# Mutating an antibody Fv against CheW

The target is the chemotaxis protein CheW from Zooshikella.

Target sequence: MDKQYLCFHLNGEYFVHSVSSIREVMPYLEPTPVPGSPDIVEGVLNIRGNVVSIISAQKLFNLNKSQTSVDSCIIIFDSQSDLYGLSVDAVDEIVTFNQSKMHVSEAENDLSKSPFIRGTVKHSKGLLIIVDFMNLLVIEQNTLRGG

Starting Fv, numbered sequentially along each chain: VH: EVQLVQSGAEVKKPGASVKVSCKASGYIFTVYAIYWVRQAPGQGLEWIGEIFPLYGKTNFNEKFKSRATLTVDTSTSTAYLELSSLRSEDTAVYYCARGTLLDYWGQGTLVTVSS VL: DIQMTQSPSSLSASVGDRVTITCKASQNINNELAWFQQKPGKAPKGLIYSASTLQSGVPSRFSGSGSGTDFTLTISSLQPEDFATYYCQQHYSSSLTFGQGTKVEIK

Computed backbone of the complex, before any changes:
């Protein structure tokens, strides 16, 4: 059962995210900073009457920040009536593979220590790092409940 | 390179329907909205609506909501605008454009409605 | 709907002139404003988005400024290919609206 993923670039690496929660991709727009927001939040944009928080994928994944370029994009995710944006270095293409072919590496997970990295898959274009941005939002919400 | 290529000109009678196509290439069709905008002769630009191909979700200018239908065929990377119950004031060039910023436009399709 | 009002409706200018076109929004739209150029018989072409960011391939003689409700498109030195109609457009609200257009004609 093959699924579609959007491939994007961060610091020269290939990342993929399931398209099921992606609303659209748009060219990078400078967000308005929000005082007191977490470091991973670049700011907010108003898009067609929606206030959309823009999160830096590089900071979210603990990567070295690169310069914003003409190829920089924002991937808009729809999370249960809220819209969130993820800024990335570039959007590449749609890739298709069966989720069962995903290789979950303990070394990869341990090295990143990231709850949003699900694993990797070998593809004709190279090694793809599979991420789940929506799962991170759920995990953050649940940690506030742990008491 | 991004391209949006639209279907050819149409001549219609009042009360008929028209379906305009917009074939996209050079980018990932499913993750960009397709906007539809029209321009009556000698007039400015008027937003009709947009469709998000991945979800099939649509938004409309209220003026057109009851008469306009937006669809996509992701297998051919083609978007469609269908406008029904045509009137003479629907005579216009109809454009498709890509994304919230309308950064790439099709060449336009002239629809003429005359009795 | 957010009304977008352009001034002037038309202007005549010579090659080399500095041209300024204004656009006023009926309410605050932050910097969510784009400028488009349209030549007769052609589709509109994007020039500027986010009030001041040039689209790829747009000559540097074009610039945009403003925020809130008042916006300006400037052509620093008008060229023969710049005679066209210019439209502003906001994407802040759920309804997209365009200004009525400004026709730039050769003097």
């Amino acid at each position: 059962m093959d699924k579609q993923y959007l491939c994007f670039h961060l610091n020269g690496e290939y990342f993929v995210h399931s398209v099921s929660s992606i609303r659209e991709v748009m060219p990078y727009l400078e967000p308005t900073p929000v005082p007191g927001s977490p470091d991973i939040v670049e700011g907010v944009l108003n898009i067609r009457g929606n206030v959309v928080s823009i999160i830096s994928a590089q900071k979210l994944f603990n990567l070295n920040k690169s310069q914003t370029s003409v190829d920089s994009c924002i991937i808009i995710f729809d999370s249960q009536s809220d819209l969130y944006g993820l800024s990335v270095d570039a959007v590449d293409e749609i890739v298709t593979f069966n989720q069962s072919k995903m290789h979950v590496s303990e070394a990869e997970n341990d090295l990143s220590k990231s709850p949003f990295i699900r694993g990797t898959v070998k593809h004709s274009k190279g090694l793809l790092i599979i991420v789940d941005f929506m799962n991170l939002l759920v995990i953050e919400q649940n940690t506030l409940r742990g008491g | 390179e991004v391209q949006l290529v639209q279907s050819g000109a149409e001549v219609k009678k009042p009360g008929a329907s028209v379906k305009v196509s917009c074939k996209a290439s050079g980018y990932i069709f499913t993750v960009y909205a397709i906007y539809w905008v029209r321009q009556a002769p000698g007039q400015g630009l008027e937003w009709i609506g947009e469709i998000f191909p991945l979800y099939g979700k649509t938004n409309f200018n209220e003026k057109f909501k009851s008469r306009a239908t937006l669809t996509v065929d992701t297998s051919t990377s083609t978007a469609y605008l269908e406008l029904s119950s045509l009137r003479s004031e629907d005579t216009a060039v109809y454009y498709c454009a890509r994304g919230t910023l309308l950064d790439y436009w099709g060449q336009g399709t002239l629809v003429t409605v005359s009795s | 709907d957010i009304q977008m009002t352009q001034s002037p409706s038309s202007l005549s200018a010579s090659v080399g002139d500095r041209v300024t076109i204004t656009c006023k929004a009926s309410q605050n739209i932050n910097n969510e404003l784009a400028w488009f150029q349209q030549k007769p018989g052609k589709a509109p072409k994007g020039l500027i988005y986010s009030a001041s960011t040039l689209q790829s391939g747009v000559p540097s003689r074009f610039s945009g400024s403003g925020s809130g409700t008042d916006f300006t498109l400037t052509i620093s030195s008008l060229q023969p290919e710049d005679f066209a109609t210019y439209y502003c457009q906001q994407h802040y609200s759920s309804s997209l609206t365009f200004g009525q257009g400004t026709k730039v004609e050769i003097k």

All structures and binding changes here are computed predictions, not lab measurements.

## 1. VL E32D

With VL E32D introduced, predicted affinity holds steady. The CDR-L1 glutamate rests against CheW N46, while the shorter aspartate keeps the charge but hardly reaches it. That packing seems to matter little, and the parent is kept.

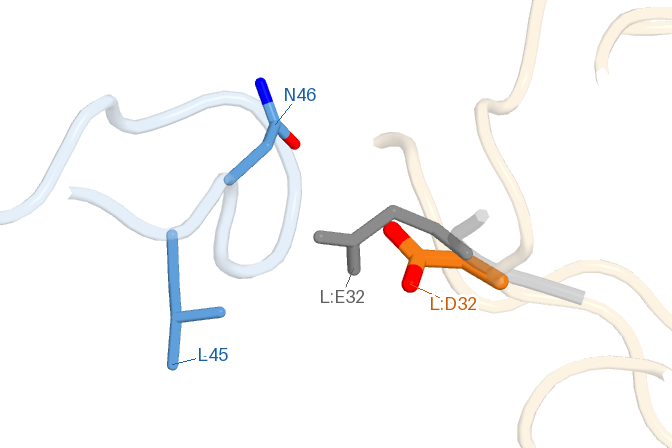
VL E32D beside CheW L45 and N46, with the old side chain gray, the new one orange and target residues blue. Each close-up shows one of several predicted models, with close polar atoms joined by dashes; the text counts only contacts that most of the models share.

## 2. VH D103S

VH D103S is predicted to impair binding severely. This CDR-H3 aspartate only grazes CheW P27, yet the mutant cannot be placed reliably on the target. So slight a contact does not explain the loss; the aspartate may instead support the loop's shape.

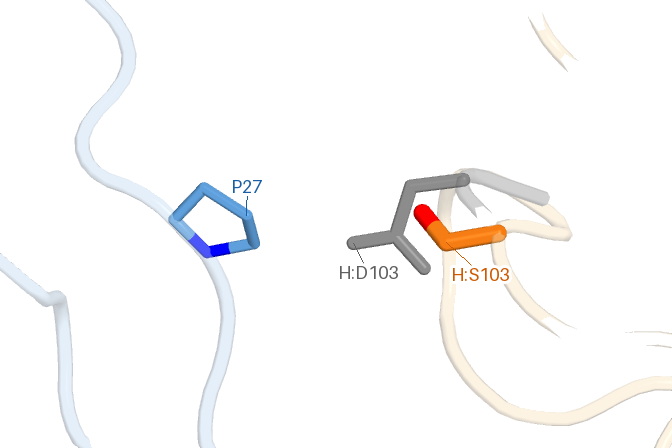
VH D103S with CheW P27.

## 3. VH Y55I + VL S94N + VL L96N

In short, the prediction for this mutant is much worse. In the parent, VH Y55 hydrogen-bonds to the backbone of CheW S20, S21 and I22, while CheW R48 meets the VL S94 backbone and the VL L96 side chain. The mutant has no dependable binding mode, and no single mutation can be blamed.

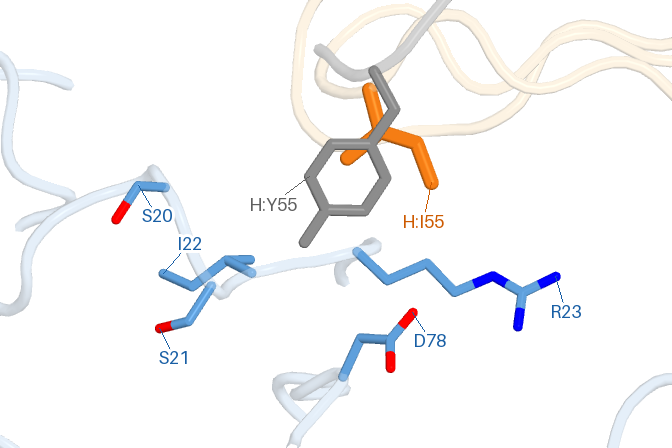
VH Y55I with CheW S20, S21, I22, R23 and D78.

## 4. VH A33R

Modelled binding with VH A33R improves greatly. The CDR-H1 alanine scarcely reaches CheW E24, whereas arginine lies against it and forms a salt bridge. That pairing apparently outweighs the like charge of nearby CheW R23. VH I28 also gains contact with CheW V91 and D92. The mutant becomes the parent.

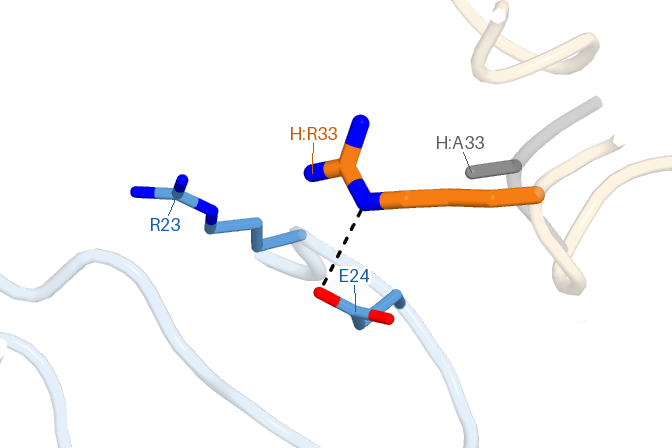
VH A33R with CheW R23 and E24.

## 5. VH I28L

The prediction places VH I28L above the parent. In CDR-H1, isoleucine touches CheW V91 through I94, and leucine only V91 and E93. Elsewhere, VH Y32 gains packing against CheW M26 and P27, and VL N31 a hydrogen bond to CheW N46. The different branching may let the Fv settle better overall. The mutation is carried forward.

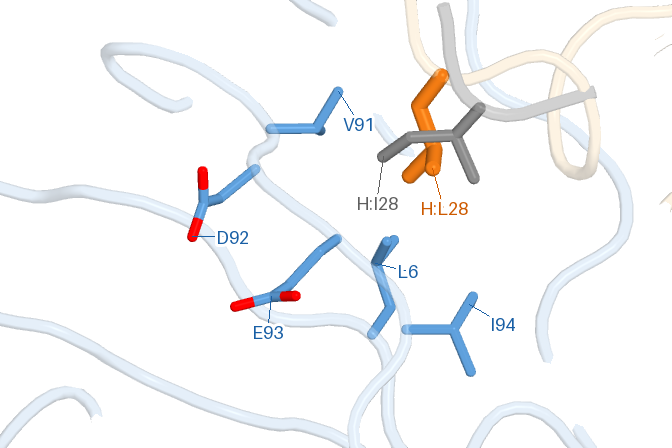
VH I28L with CheW L6, V91, D92, E93 and I94.

## 6. VL S50D

With VL S50D introduced, predicted affinity falls. Neither residue makes lasting contact with CheW from this CDR-L2 position. However, VL Y92 loses its backbone hydrogen bond and packing with CheW G49, suggesting an indirect cost in this parent.

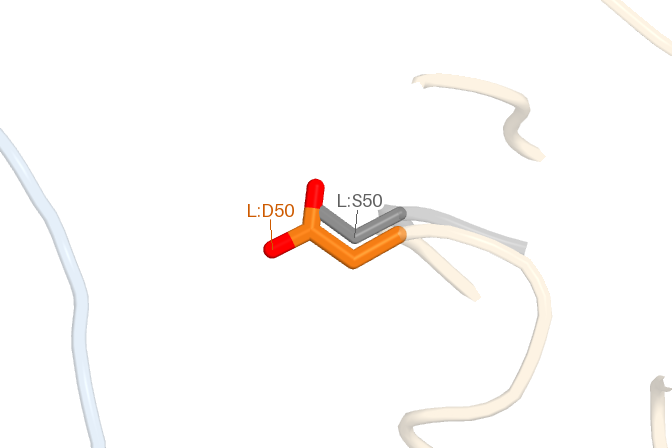
VL S50D, with the parent overlaid on the mutant's pose and no CheW residue near enough to draw.

## 7. VH G56D

VH G56D is expected to make little difference to binding. Neither glycine nor aspartate engages CheW consistently from this spot in CDR-H2. VH L28 picks up CheW I94 and VH Y55 bonds to the CheW I22 backbone, without evident benefit, so the parent stays.

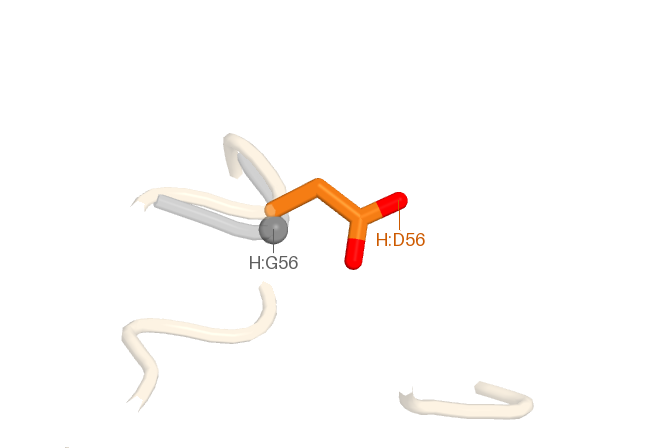
VH G56D, with no CheW residue near enough to draw.

## 8. VH V31G + VH Y55D + VH L101A

The computed verdict on this mutant is much worse. In the parent, VH V31 packs and pairs backbones with CheW V25, VH Y55 bonds to the CheW V19 backbone, and VH L101 covers CheW P27 and L29. No reliable complex emerges for the mutant. Lost nonpolar packing is a plausible cause, though the mutations' effects cannot be separated.

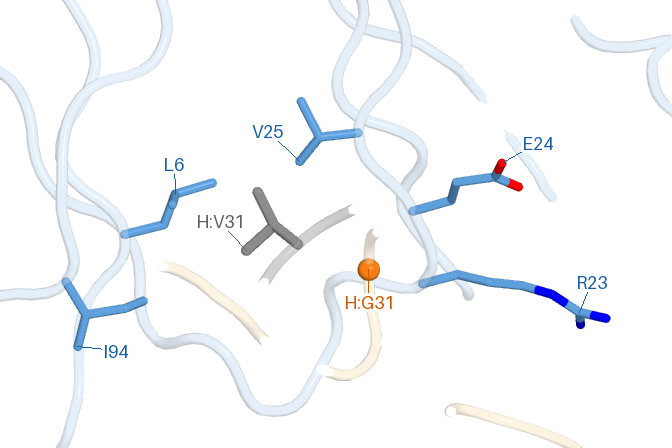
VH V31G with CheW L6, R23, E24, V25 and I94.

## 9. VL E32G + VL S50D + VL Y92S

This mutant ranks above the parent in predicted binding. VL E32 and VL Y92 had engaged the CheW stretch from N46 to G49, which their small replacements only brush. VL D50 now lies against CheW N46 and hydrogen-bonds to its backbone. VL Y49 also bonds to that backbone, while VH Y35 loses its bond to CheW R48.

Since VL S50D alone is unfavorable, the smaller neighbors may give CDR-L2 room to approach. All three mutations are carried forward, with their individual shares unresolved.

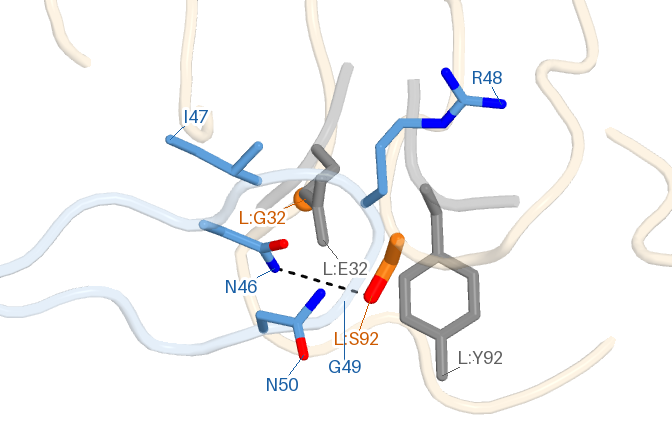
VL E32G + VL Y92S with CheW N46, I47, R48, G49 and N50.

## 10. VH N59F

With VH N59F introduced, modelled affinity is about unchanged. The CDR-H2 asparagine only skims CheW R48, and the phenyl ring finds no stable partner, so its extra nonpolar surface seems to go unused. The parent is kept.

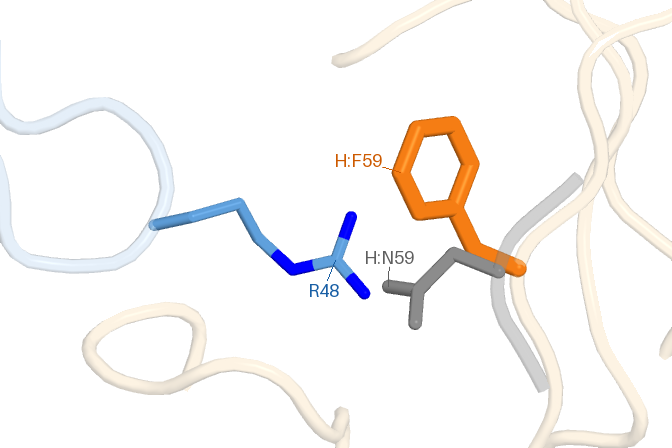
VH N59F with CheW R48.

## 11. VH V31S + VL S93Q + VL S94E

This combination is predicted to impair binding. VH S31 keeps valine's packing and backbone bond with CheW V25, and both new CDR-L3 residues keep the backbone bonds to CheW R48. These contacts leave the decline unexplained.

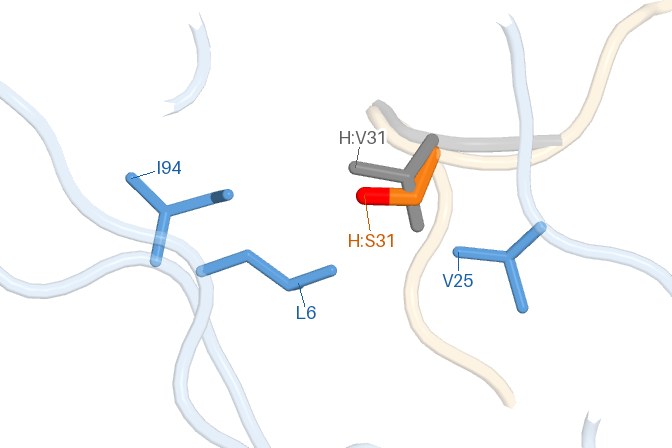
VH V31S with CheW L6, V25 and I94.

## 12. VH R33Q

In a word, the prediction for VH R33Q is worse. Glutamine still rests on CheW E24 but loses the salt bridge, along with a hydrogen bond to the CheW R23 backbone. VH Y35 regains its bond to CheW R48 without making up the difference. Arginine's charge therefore seems to matter beyond its bulk.

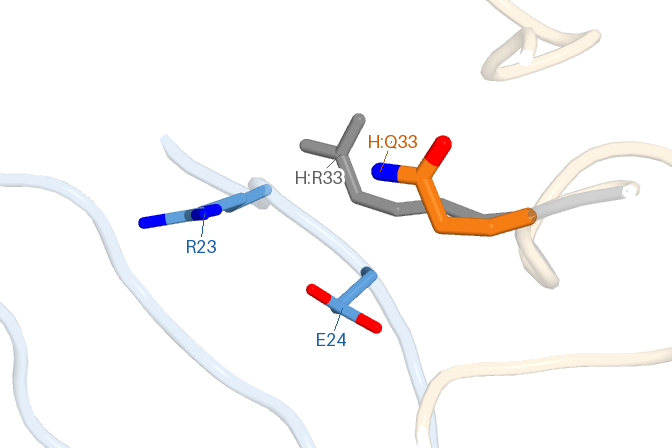
VH R33Q with CheW R23 and E24.

## 13. VH Y32L + VH D103M + VL G32E

Modelled binding with these mutations worsens sharply, leaving the Fv's placement uncertain. The mutant loses the VH Y32 ring that spans CheW V25, M26 and P27, and restores a long acidic side chain near CheW N46. It also replaces VH D103, already sensitive in mutant 2, so the ring's loss need not be the cause.

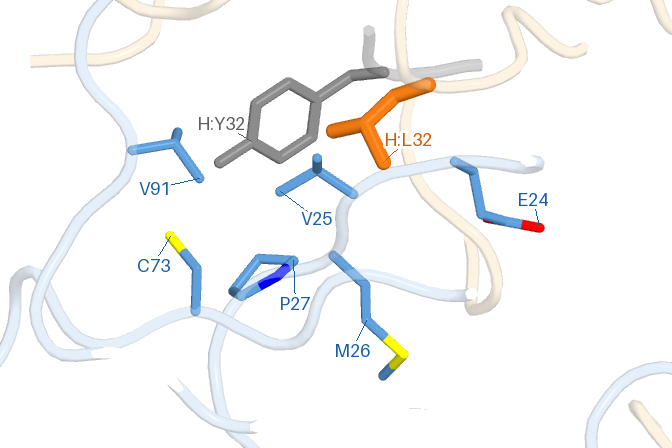
VH Y32L, overlaid on the parent's pose, with CheW E24, V25, M26, P27, C73 and V91.

## 14. VH L28E + VL I29Y + VL G32A

The prediction puts this mutant far below the parent. VH L28 had rested on CheW E93 and I94, while VL I29 and VL G32 only grazed CheW N46. With no trustworthy mutant structure, repulsion from CheW E93 and crowding in CDR-L1 both remain conjectures.

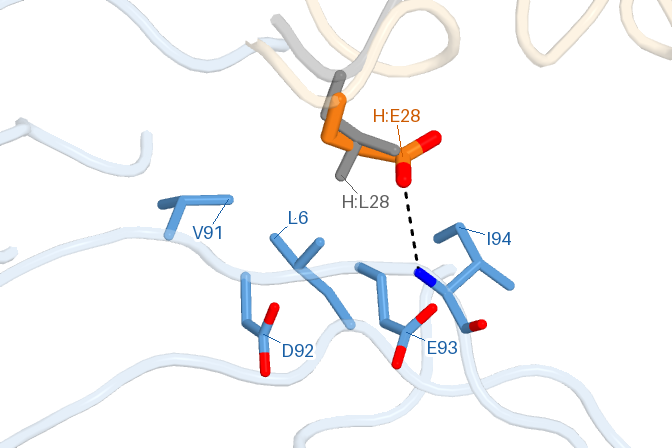
VH L28E with CheW L6, V91, D92, E93 and I94.

## 15. VH Y55T

With VH Y55T introduced, predicted affinity stays level. Tyrosine hydrogen-bonds to the backbone of CheW V19 and S20, while the shorter threonine makes no persistent contact. Those bonds appear dispensable here, which cautions against blaming their loss for mutants 3 and 8. The parent is kept.

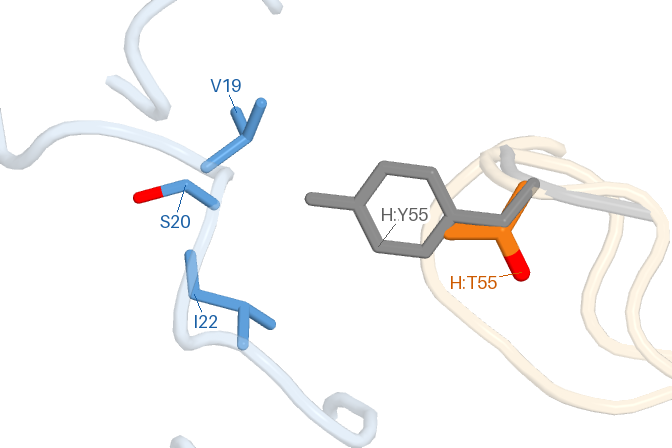
VH Y55T with CheW V19, S20 and I22.

## 16. VH E50I

VH E50I is expected to weaken binding greatly. The CDR-H2 glutamate forms a salt bridge with CheW R48. Nonpolar isoleucine makes no lasting contact, and the Fv sits differently on the target, suggesting that the charge pair anchors its orientation.

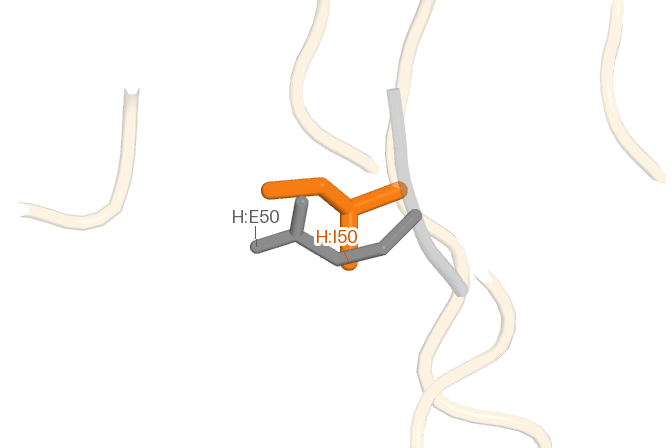
VH E50I, with the parent overlaid on the mutant's pose and no CheW residue near enough to draw.

## Final design

Mutant 9 is the best overall, with predicted binding far better than the start. It carries VH I28L + VH A33R + VL E32G + VL S50D + VL Y92S.

Final sequence: VH: EVQLVQSGAEVKKPGASVKVSCKASGYLFTVYRIYWVRQAPGQGLEWIGEIFPLYGKTNFNEKFKSRATLTVDTSTSTAYLELSSLRSEDTAVYYCARGTLLDYWGQGTLVTVSS VL: DIQMTQSPSSLSASVGDRVTITCKASQNINNGLAWFQQKPGKAPKGLIYDASTLQSGVPSRFSGSGSGTDFTLTISSLQPEDFATYYCQQHSSSSLTFGQGTKVEIK

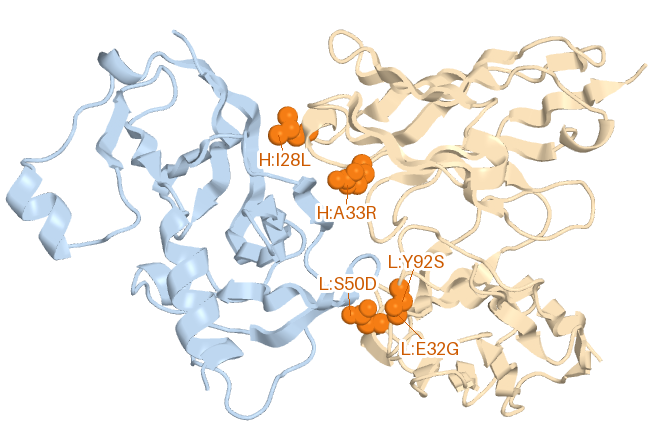
The final complex, with CheW pale blue, the Fv pale orange and side chains that differ from the start as orange spheres.

## What CheW wants from a binder

The predictions most clearly favor two charge pairs: VH R33 with CheW E24, and VH E50 with CheW R48. They also prefer leucine to isoleucine at VH 28, beside CheW E93 and I94. VH V31, Y32 and L101 cover CheW V25 to P27 and L29; nonpolar or aromatic side chains seem suitable there, though these positions change only in combinations.

Around CheW N46 to G49, the favored arrangement combines small residues at VL 32 and 92 with aspartate at VL 50, while CDR-L3 supplies backbone hydrogen bonds. VH 55, 56 and 59 each tolerate the single mutation tried.

The predictions argue against neutralizing either salt bridge, adding VL S50D alone, or replacing VH D103, however marginal its contact looks.